Our target is bS16, a protein of the small ribosomal subunit, from the Terrabacteria group. The site is rich in arginine and lysine, and it spreads across strands, loops and a helical patch.

Here is the target sequence: MLRIRLSRTGRKNAPSYRIIVADQKAARDGAHVDRIGHYNPTTDPMTLSIDSEKAQKWLANGAQPTIRVTKLFKKEGIIK

And here is our starting point, a helical minibinder of 74 residues: DEEIEDAIDEILDLVYEAGSPKNEFKKMHVLYKSREDYIEEYNELEEIYLKFKDTEKGKELKKRLDEFLKLINQ

Structure prediction before any mutation:
């Protein structure tokens, strides 16, 4: 099953994430099928960038977003 | 189960954020992600914990929930 999840790209003291599509069994920093955005909660203003076309394509193909990705998708208007 | 595995991933990321020294730079990070926002996220994950309370994954989630709460109560 494909998941849309946050993958850490920051250091221990600098949280930052890439938004990726990956098989549920893949390691968090392992192989991924696609990259659809990035999220940094520590910048001012917060950095959030999602490729809406890619996100909607993967959702239509049955990829399941995590709780936090779902909240980000709602914030960007990708889902209601 | 998919729900408990998602919850563990989510709390690990929340601990990562809450443990960052940048989140202890009180005026910047507190201003737009408040303690109440973090508590609400904690409460959603705690509800999932209660569903899996006596499982190995449930115990892992509880451990991380406690760690997160300690970090945001500093």
């Amino acid at each position: 099953m494909l998941r849309i999840r946050l993958s850490r790209t920051g250091r221990k003291n600098a949280p930052s994430y890439r938004i990726i599509v990956a098989d549920q069994k893949a390691a968090r920093d392992g192989a991924h099928v696609d990259r659809i955005g990035h999220y940094n909660p520590t910048t001012d203003p917060m950095t959030l960038s999602i490729d809406s076309e890619k996100a909607q394509k993967w959702l239509a193909n049955g990829a399941q977003p995590t709780i936090r990705v779902t909240k980000l998708f709602k914030k960007e208007g990708i889902i209601k | 189960d998919e729900e408990i595995e998602d919850a563990i991933d989510e709390i690990l990321d929340l601990v990562y954020e809450a443990g960052s020294p940048k989140n202890e730079f009180k005026k910047m990070h507190v201003l737009y992600k408040s303690r109440e926002d973090y508590i609400e996220e904690y409460n959603e994950l705690e509800e999932i914990y209660l569903k899996f309370k006596d499982t190995e994954k449930g115990k892992e989630l509880k451990k991380r929930l406690d760690e997160f709460l300690k970090l945001i109560n500093q």

Every structure and every effect on binding here is a computed prediction, and none is measured. Each design is compared with the best so far, which we'll call the parent. Substitutions are always in the binder, and the residues they contact always belong to the target.

We begin with asparagine in place of Glu10 and tryptophan in place of both Asp13 and Glu17. Glu10 hydrogen-bonds to the target's Thr66, Asp13 forms salt bridges with Arg8 and Arg28, and Glu17 pairs with Arg68. When you put these into the binder, predicted affinity falls sharply. No reliable pose emerges, probably because acids suited to this basic surface give way to neutral, mostly bulky groups.

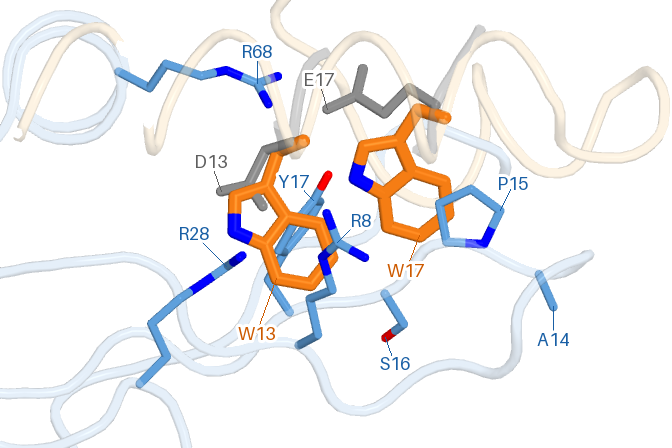
Tryptophan in place of Asp13 and Glu17, overlaid on the parent's pose, with old side chains gray, new ones orange, and target residues, including Arg8, Arg28 and Arg68, blue. These views use one predicted model apiece and draw its polar contacts as dashes; a bond that most other predictions lack is treated as absent in the text.

Next comes aspartate in place of Glu10 and asparagine in place of Ser20. Glu10 hydrogen-bonds to the target's backbone at Arg68, and Ser20 does so at Asn13. Carrying these, the binder is expected to attach less firmly. Its placement is uncertain, but aspartate keeps the charge, so shorter reach or the change at Ser20 may be responsible.

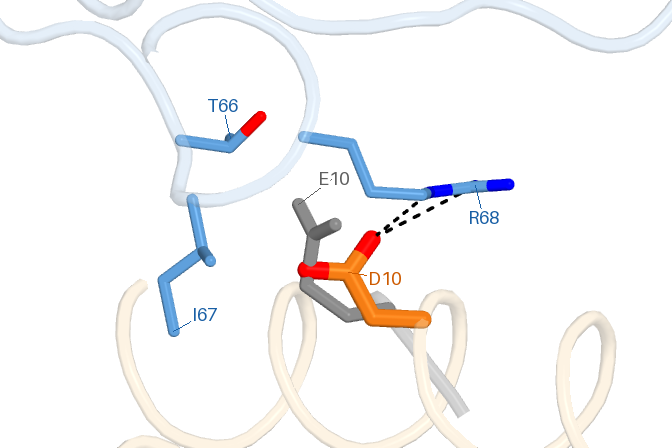
Aspartate in place of Glu10, beside target Thr66, Ile67 and Arg68.

Now take lysine in place of both Tyr16 and Glu47. Tyr16 lies against the target's Arg8, Pro15 and Tyr17, while Glu47 has no regular partner. Per the model, this pair probably impairs recognition. We can't trust the pose, though trading a ring and an acid for positive charges plausibly suits a basic site poorly.

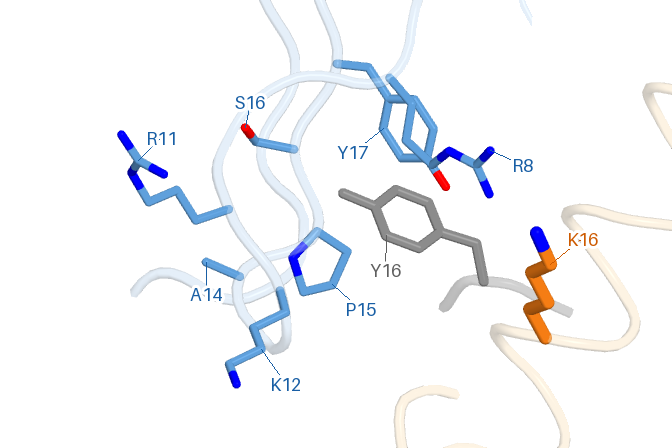
Lysine in place of Tyr16, among target Arg8, Lys12, Pro15 and Tyr17.

Consider leucine in place of Asp6, glutamate in place of Asp9 and histidine in place of Tyr32. Asp6 pairs with the target's Arg3, Asp9 grazes Arg28, and Tyr32 has no lasting contact. The predicted affinity exceeds the parent's, so this becomes our parent. Leu6 rests against Arg3, Glu9 bridges to Arg5, and His32 meets Thr42 and Asp44 while making a backbone hydrogen bond with Pro41. The longer acid and the added loop contact may both help.

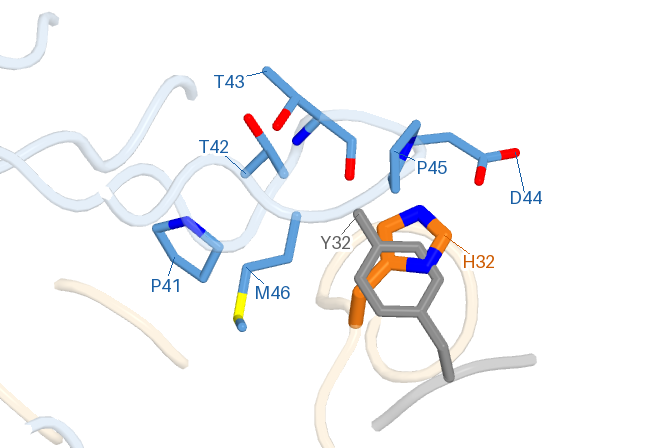
Histidine in place of Tyr32, near target Pro41, Thr42 and Asp44.

Then we have tyrosine in place of Glu9, phenylalanine in place of Tyr16, asparagine in place of Ser20 and glycine in place of Pro21. Glu9 pairs with the target's Arg5, Tyr16 hydrogen-bonds to the backbone of Gly10 and Arg11, and the other two sit by Asn13. For this variant, we'd expect much weaker binding than the parent's. It finds no clear pose; the missing Tyr16 hydroxyl and a looser backbone could each contribute.

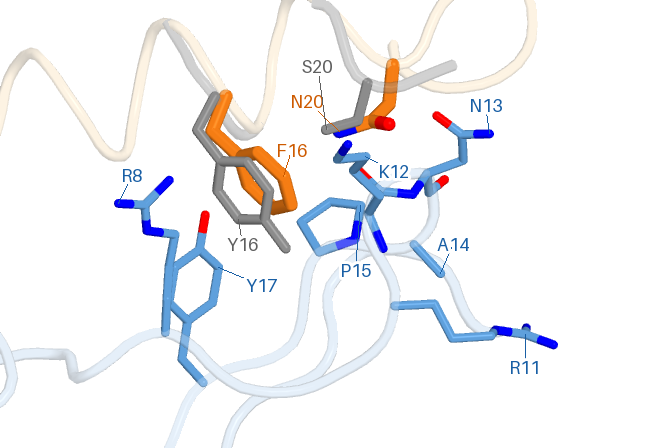
Phenylalanine in place of Tyr16 and asparagine in place of Ser20, by target Arg11, Asn13 and Pro15.

Try aspartate in place of both Glu9 and Glu41, with lysine in place of Tyr16. The glutamates pair with the target's Arg5 and Arg68 respectively, and Tyr16 leans on Arg8. When you put these in, computed affinity drops steeply. The contacts can't be read, but lysine beside Arg8 is again a suspect.

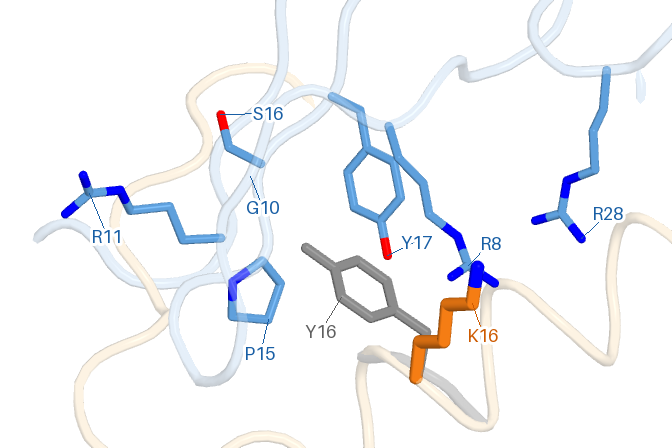
Lysine in place of Tyr16, overlaid on the parent's pose near target Arg8, Pro15 and Tyr17.

Here we have glutamine in place of Leu6, histidine in place of Pro21 and lysine in place of Glu41. Leu6 touches the target's Arg3, Pro21 brushes Asn13, and Glu41 meets Arg68 and Lys71. With these, the binder is predicted to attach far less firmly. Its position is unresolved, and the charge reversal at 41 may repel those basic neighbours.

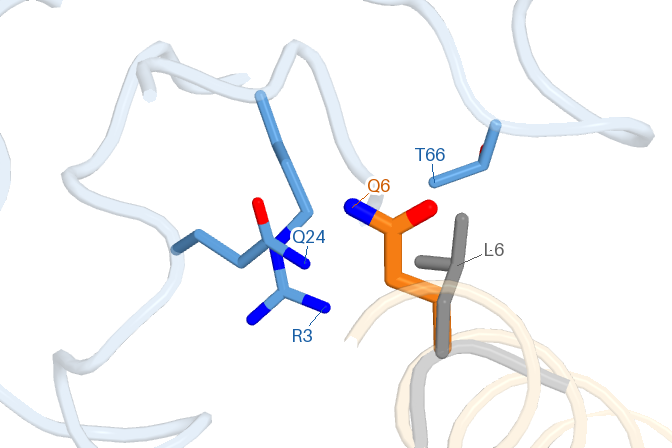
Glutamine in place of Leu6, overlaid on the parent's pose near target Arg3, Gln24 and Thr66.

Another design has asparagine in place of Glu10, proline in place of Glu41 and serine in place of Leu45. All three old residues meet the target between Thr66 and Lys71. Per the model, this probably impairs recognition severely. No dependable complex appears, perhaps because two acids disappear and proline disrupts the binder's third helix.

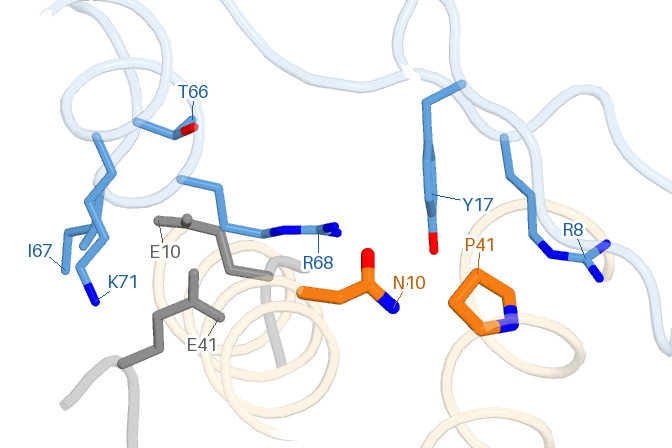
Asparagine in place of Glu10 and proline in place of Glu41, by target Thr66, Arg68 and Lys71.

What about aspartate in place of Glu9 and alanine in place of Asp13? Both old residues touch the target's Arg28, and Asp13 also bridges to Arg8. The modelled affinity trails the parent's by a long way, with no settled pose. Since the starting binder had Asp9, losing the charge at 13 is the likelier cause.

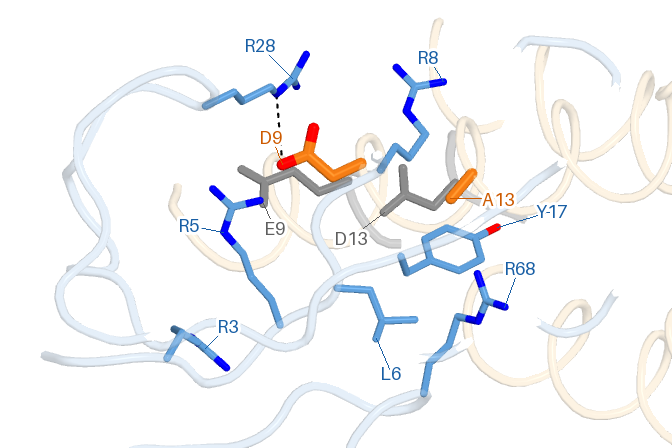
Alanine in place of Asp13 and aspartate in place of Glu9, near target Arg5, Arg8 and Arg28.

Now pair aspartate in place of Glu9 with phenylalanine in place of Leu14. Glu9 bridges to the target's Arg5, and Leu14 lies along Arg68. For this variant, we'd expect far weaker binding. The geometry is doubtful, but the ring may crowd Arg68 while the shorter acid loses reach.

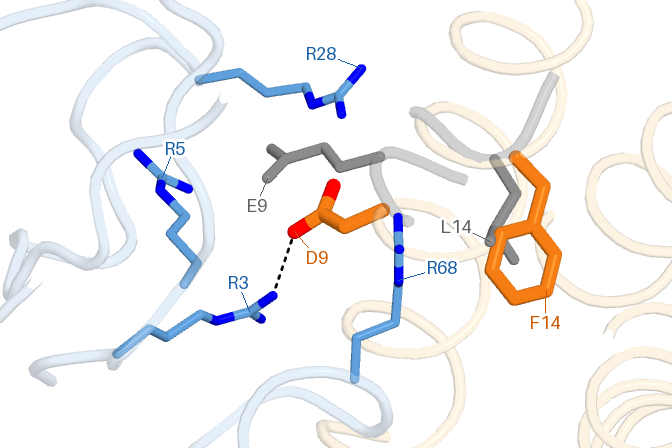
Aspartate in place of Glu9 and phenylalanine in place of Leu14, by target Arg5, Arg28 and Arg68.

Next is threonine in place of Glu10, proline in place of Leu12, valine in place of Leu14 and alanine in place of Leu31. In that order, the old residues contact the target's Thr66, Arg8, Arg68 and Pro41. When you make these substitutions, predicted affinity plunges. There is no convincing pose, and proline within the first helix could distort the main binding face.

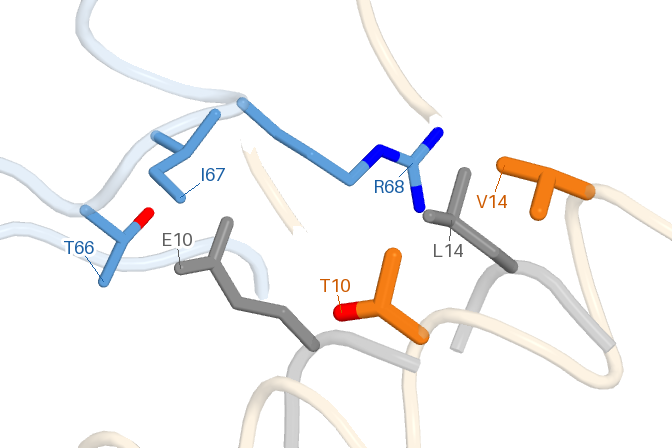
Threonine in place of Glu10 and valine in place of Leu14, beside target Thr66, Ile67 and Arg68.

Take glutamate in place of Lys22, leucine in place of Glu44 and histidine in place of Leu45. Lys22 skims the target's Asn13, the other two touch Ile67, and Glu44 also pairs with Lys71. Carrying these, the binder is predicted to attach more firmly, and it becomes the parent. Glu22 meets Ala14, and Leu44 and His45 sit against Ile67. The binder's Asp37 gains salt bridges to Lys71 and Lys75, though Glu9 loses its bridge to Arg5. A nonpolar partner for Ile67 and an acid near the basic loop may both be useful.

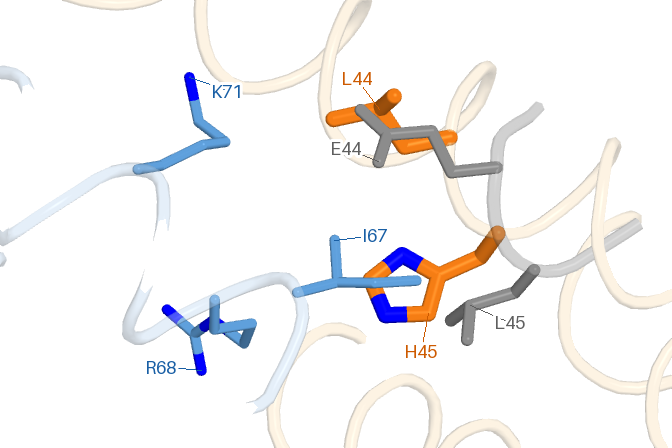
Leucine in place of Glu44 and histidine in place of Leu45, near target Ile67, Arg68 and Lys71.

We move to asparagine in place of Leu6, lysine in place of Asp13, tyrosine in place of Leu14 and leucine in place of Ser20. The old residues meet the target's Arg3, Arg8, Arg68 and Pro15 respectively. Per the model, recognition probably suffers badly. The pose is unclear, but lysine between Arg8 and Arg28 would likely turn attraction into repulsion.

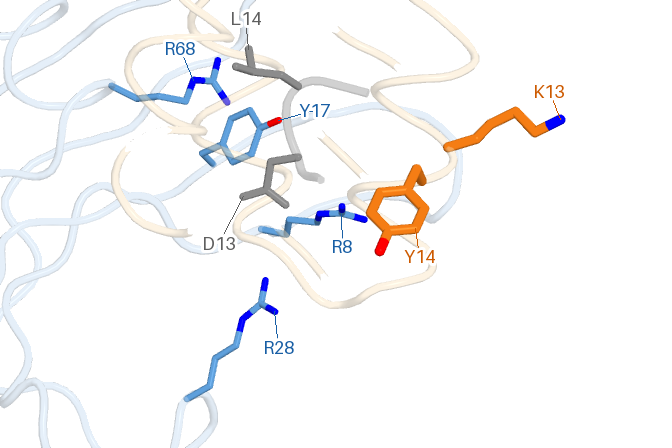
Lysine in place of Asp13 and tyrosine in place of Leu14, overlaid on the parent's pose by target Arg8, Arg28 and Arg68.

Consider serine in place of both Glu2 and Asn23, with tyrosine in place of His45. Glu2 hydrogen-bonds to the target's Gln24, Asn23 just reaches Pro15 and Thr42, and His45 touches Ile67. The predicted affinity falls well short of the parent's. Ser2 keeps Gln24, Tyr45 keeps Ile67, and Ser23 has no stable partner, so the local contacts explain little. The binder's Asp37 does lose its bridges to Lys71 and Lys75, which may matter more.

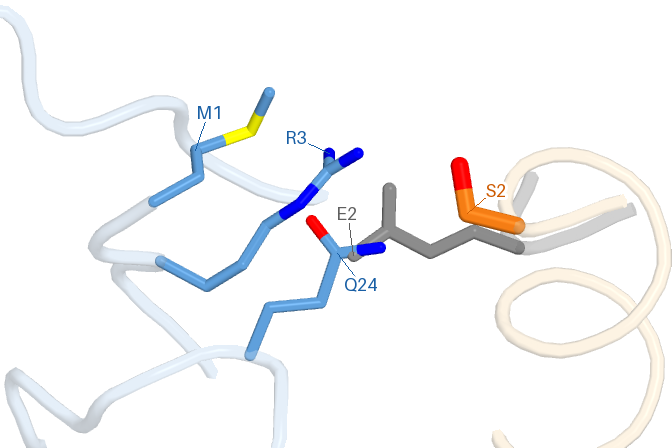
Serine in place of Glu2, near target Met1, Arg3 and Gln24.

Then comes proline in place of Asp13, glutamine in place of Leu14 and alanine in place of Glu41. Asp13 pairs with the target's Arg8 and Arg28, and the others contact Arg68. Here we'd expect binding to be much weaker than the parent's. No trustworthy pose results, plausibly because proline both removes a central acid and strains the helix.

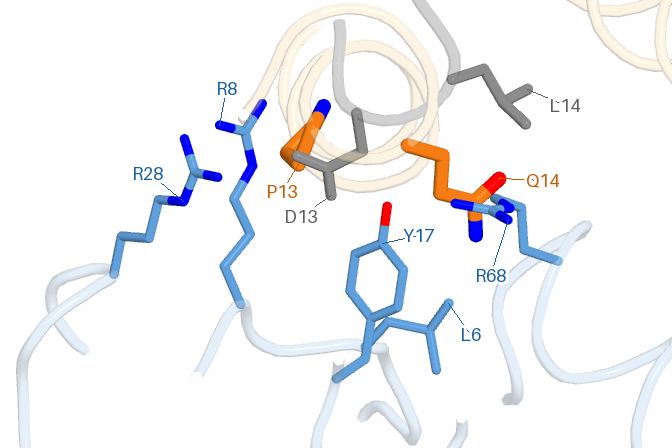
Proline in place of Asp13 and glutamine in place of Leu14, overlaid on the parent's pose by target Arg8, Arg28 and Arg68.

Now try asparagine in place of Leu31 and aspartate in place of Glu41. Leu31 has no consistent contact in this parent, while Glu41 bridges to the target's Arg68 and touches Lys71. When you put these in, predicted affinity rises, giving us a new parent. Asn31 stays unengaged, and Asp41 moves the salt bridge to Lys71. The shorter acid may fit that lysine better, although neither substitution is tested alone.

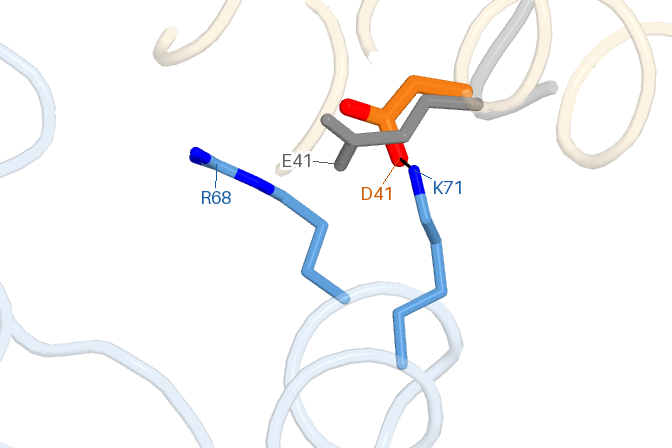
Aspartate in place of Glu41, with target Arg68 and Lys71.

Here is isoleucine in place of Glu2, tryptophan in place of Asp13 and histidine in place of Val30. Glu2 bonds to the target's Gln24, Asp13 pairs with Arg8 and Arg28, and Val30 has no regular partner. Carrying these, the binder is expected to hold far less firmly. Its placement is uncertain, as with every other replacement of Asp13, which points toward that acid.

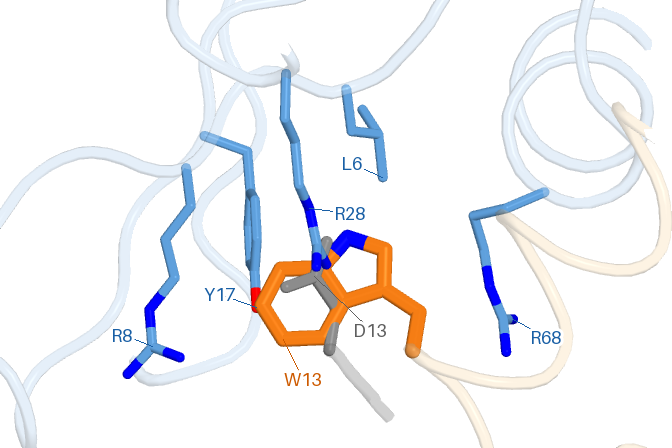
Tryptophan in place of Asp13, among target Arg8, Tyr17 and Arg28.

Take tryptophan in place of Glu9 and alanine in place of Val30. Glu9 now rests against the target's Arg28, and Val30 makes no lasting contact. Per the model, this pair probably impairs recognition greatly. With no reliable pose, the contacts don't tell us why.

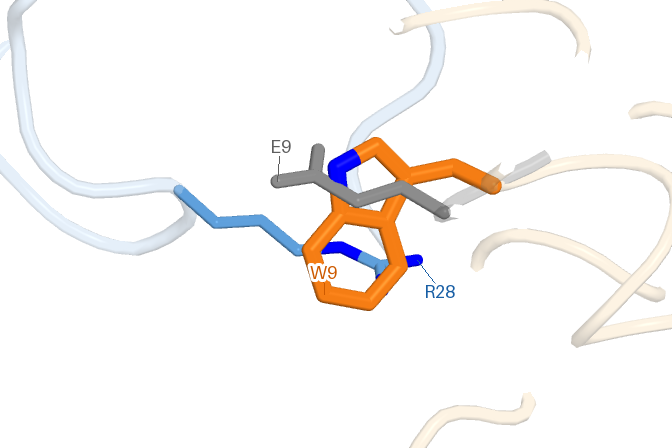
Tryptophan in place of Glu9, overlaid on the parent's pose beside target Arg28.

Next we have serine in place of Glu2, tryptophan in place of Glu9, glutamate in place of Leu12 and tyrosine in place of Glu46. Glu2 meets the target's Gln24 and Glu9 its Arg28, while the others have no stable partners. The predicted affinity exceeds the parent's, and these substitutions are kept. Ser2 hydrogen-bonds to Arg3 and Gln24, Trp9 lies against Arg5 and Arg28, Glu12 bridges to Arg28, and Tyr46 remains unengaged. Aromatic rings stack well with arginine, and Glu12 may replace the charge lost at 9. Ser2 and Trp9 each appeared in a much poorer design, so their value seems to depend on context.

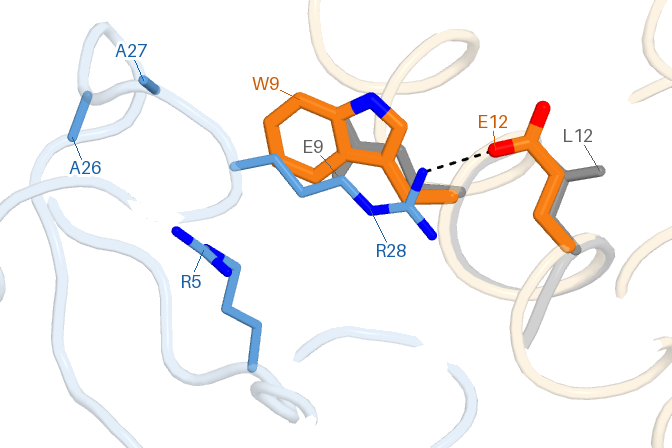
Tryptophan in place of Glu9 and glutamate in place of Leu12, by target Arg5, Ala26, Ala27 and Arg28.

That design is the best overall, with predicted binding far better than the starting binder's. Its sequence is: DSEIELAIWEIEDLVYEAGSPENEFKKMHVNHKSREDYIEDYNLHYEIYLKFKDTEKGKELKKRLDEFLKLINQ

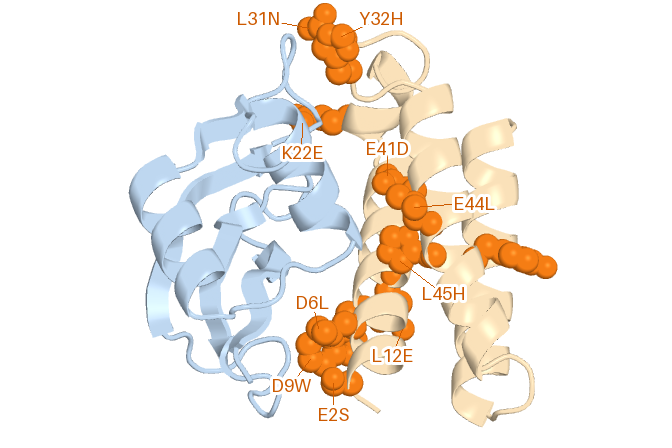
The whole final complex, with the target pale blue, the binder pale orange, and side chains that differ from the start as orange spheres.

So what does this target want? The predictions favor an acidic first helix, with Glu10 hydrogen-bonding to the target's Thr66 and Arg68 backbone, Asp13 between Arg8 and Arg28, and Glu17 paired with Arg68. They favor keeping Leu14 against Arg68, and Tyr16 and a small, polar Ser20 by Pro15. Nearby, the best design offers a small hydrogen-bonding residue at 2, leucine at 6, and tryptophan at 9 together with an acid at 12. Glu22 supplies an acid for the target's Arg11.

On the binder's third helix, they favor acids at 37, 40 and 41 facing the target's Lys71, with Asp37 also reaching Lys75, and Leu44, His45 and Ile48 covering Ile67. Because the substitutions come in groups, these individual roles are inferences. What the predictions steer us away from is replacing Glu10, Asp13, Leu14 or Tyr16, putting lysine at 13, 16 or 41, and placing proline within either of these helices.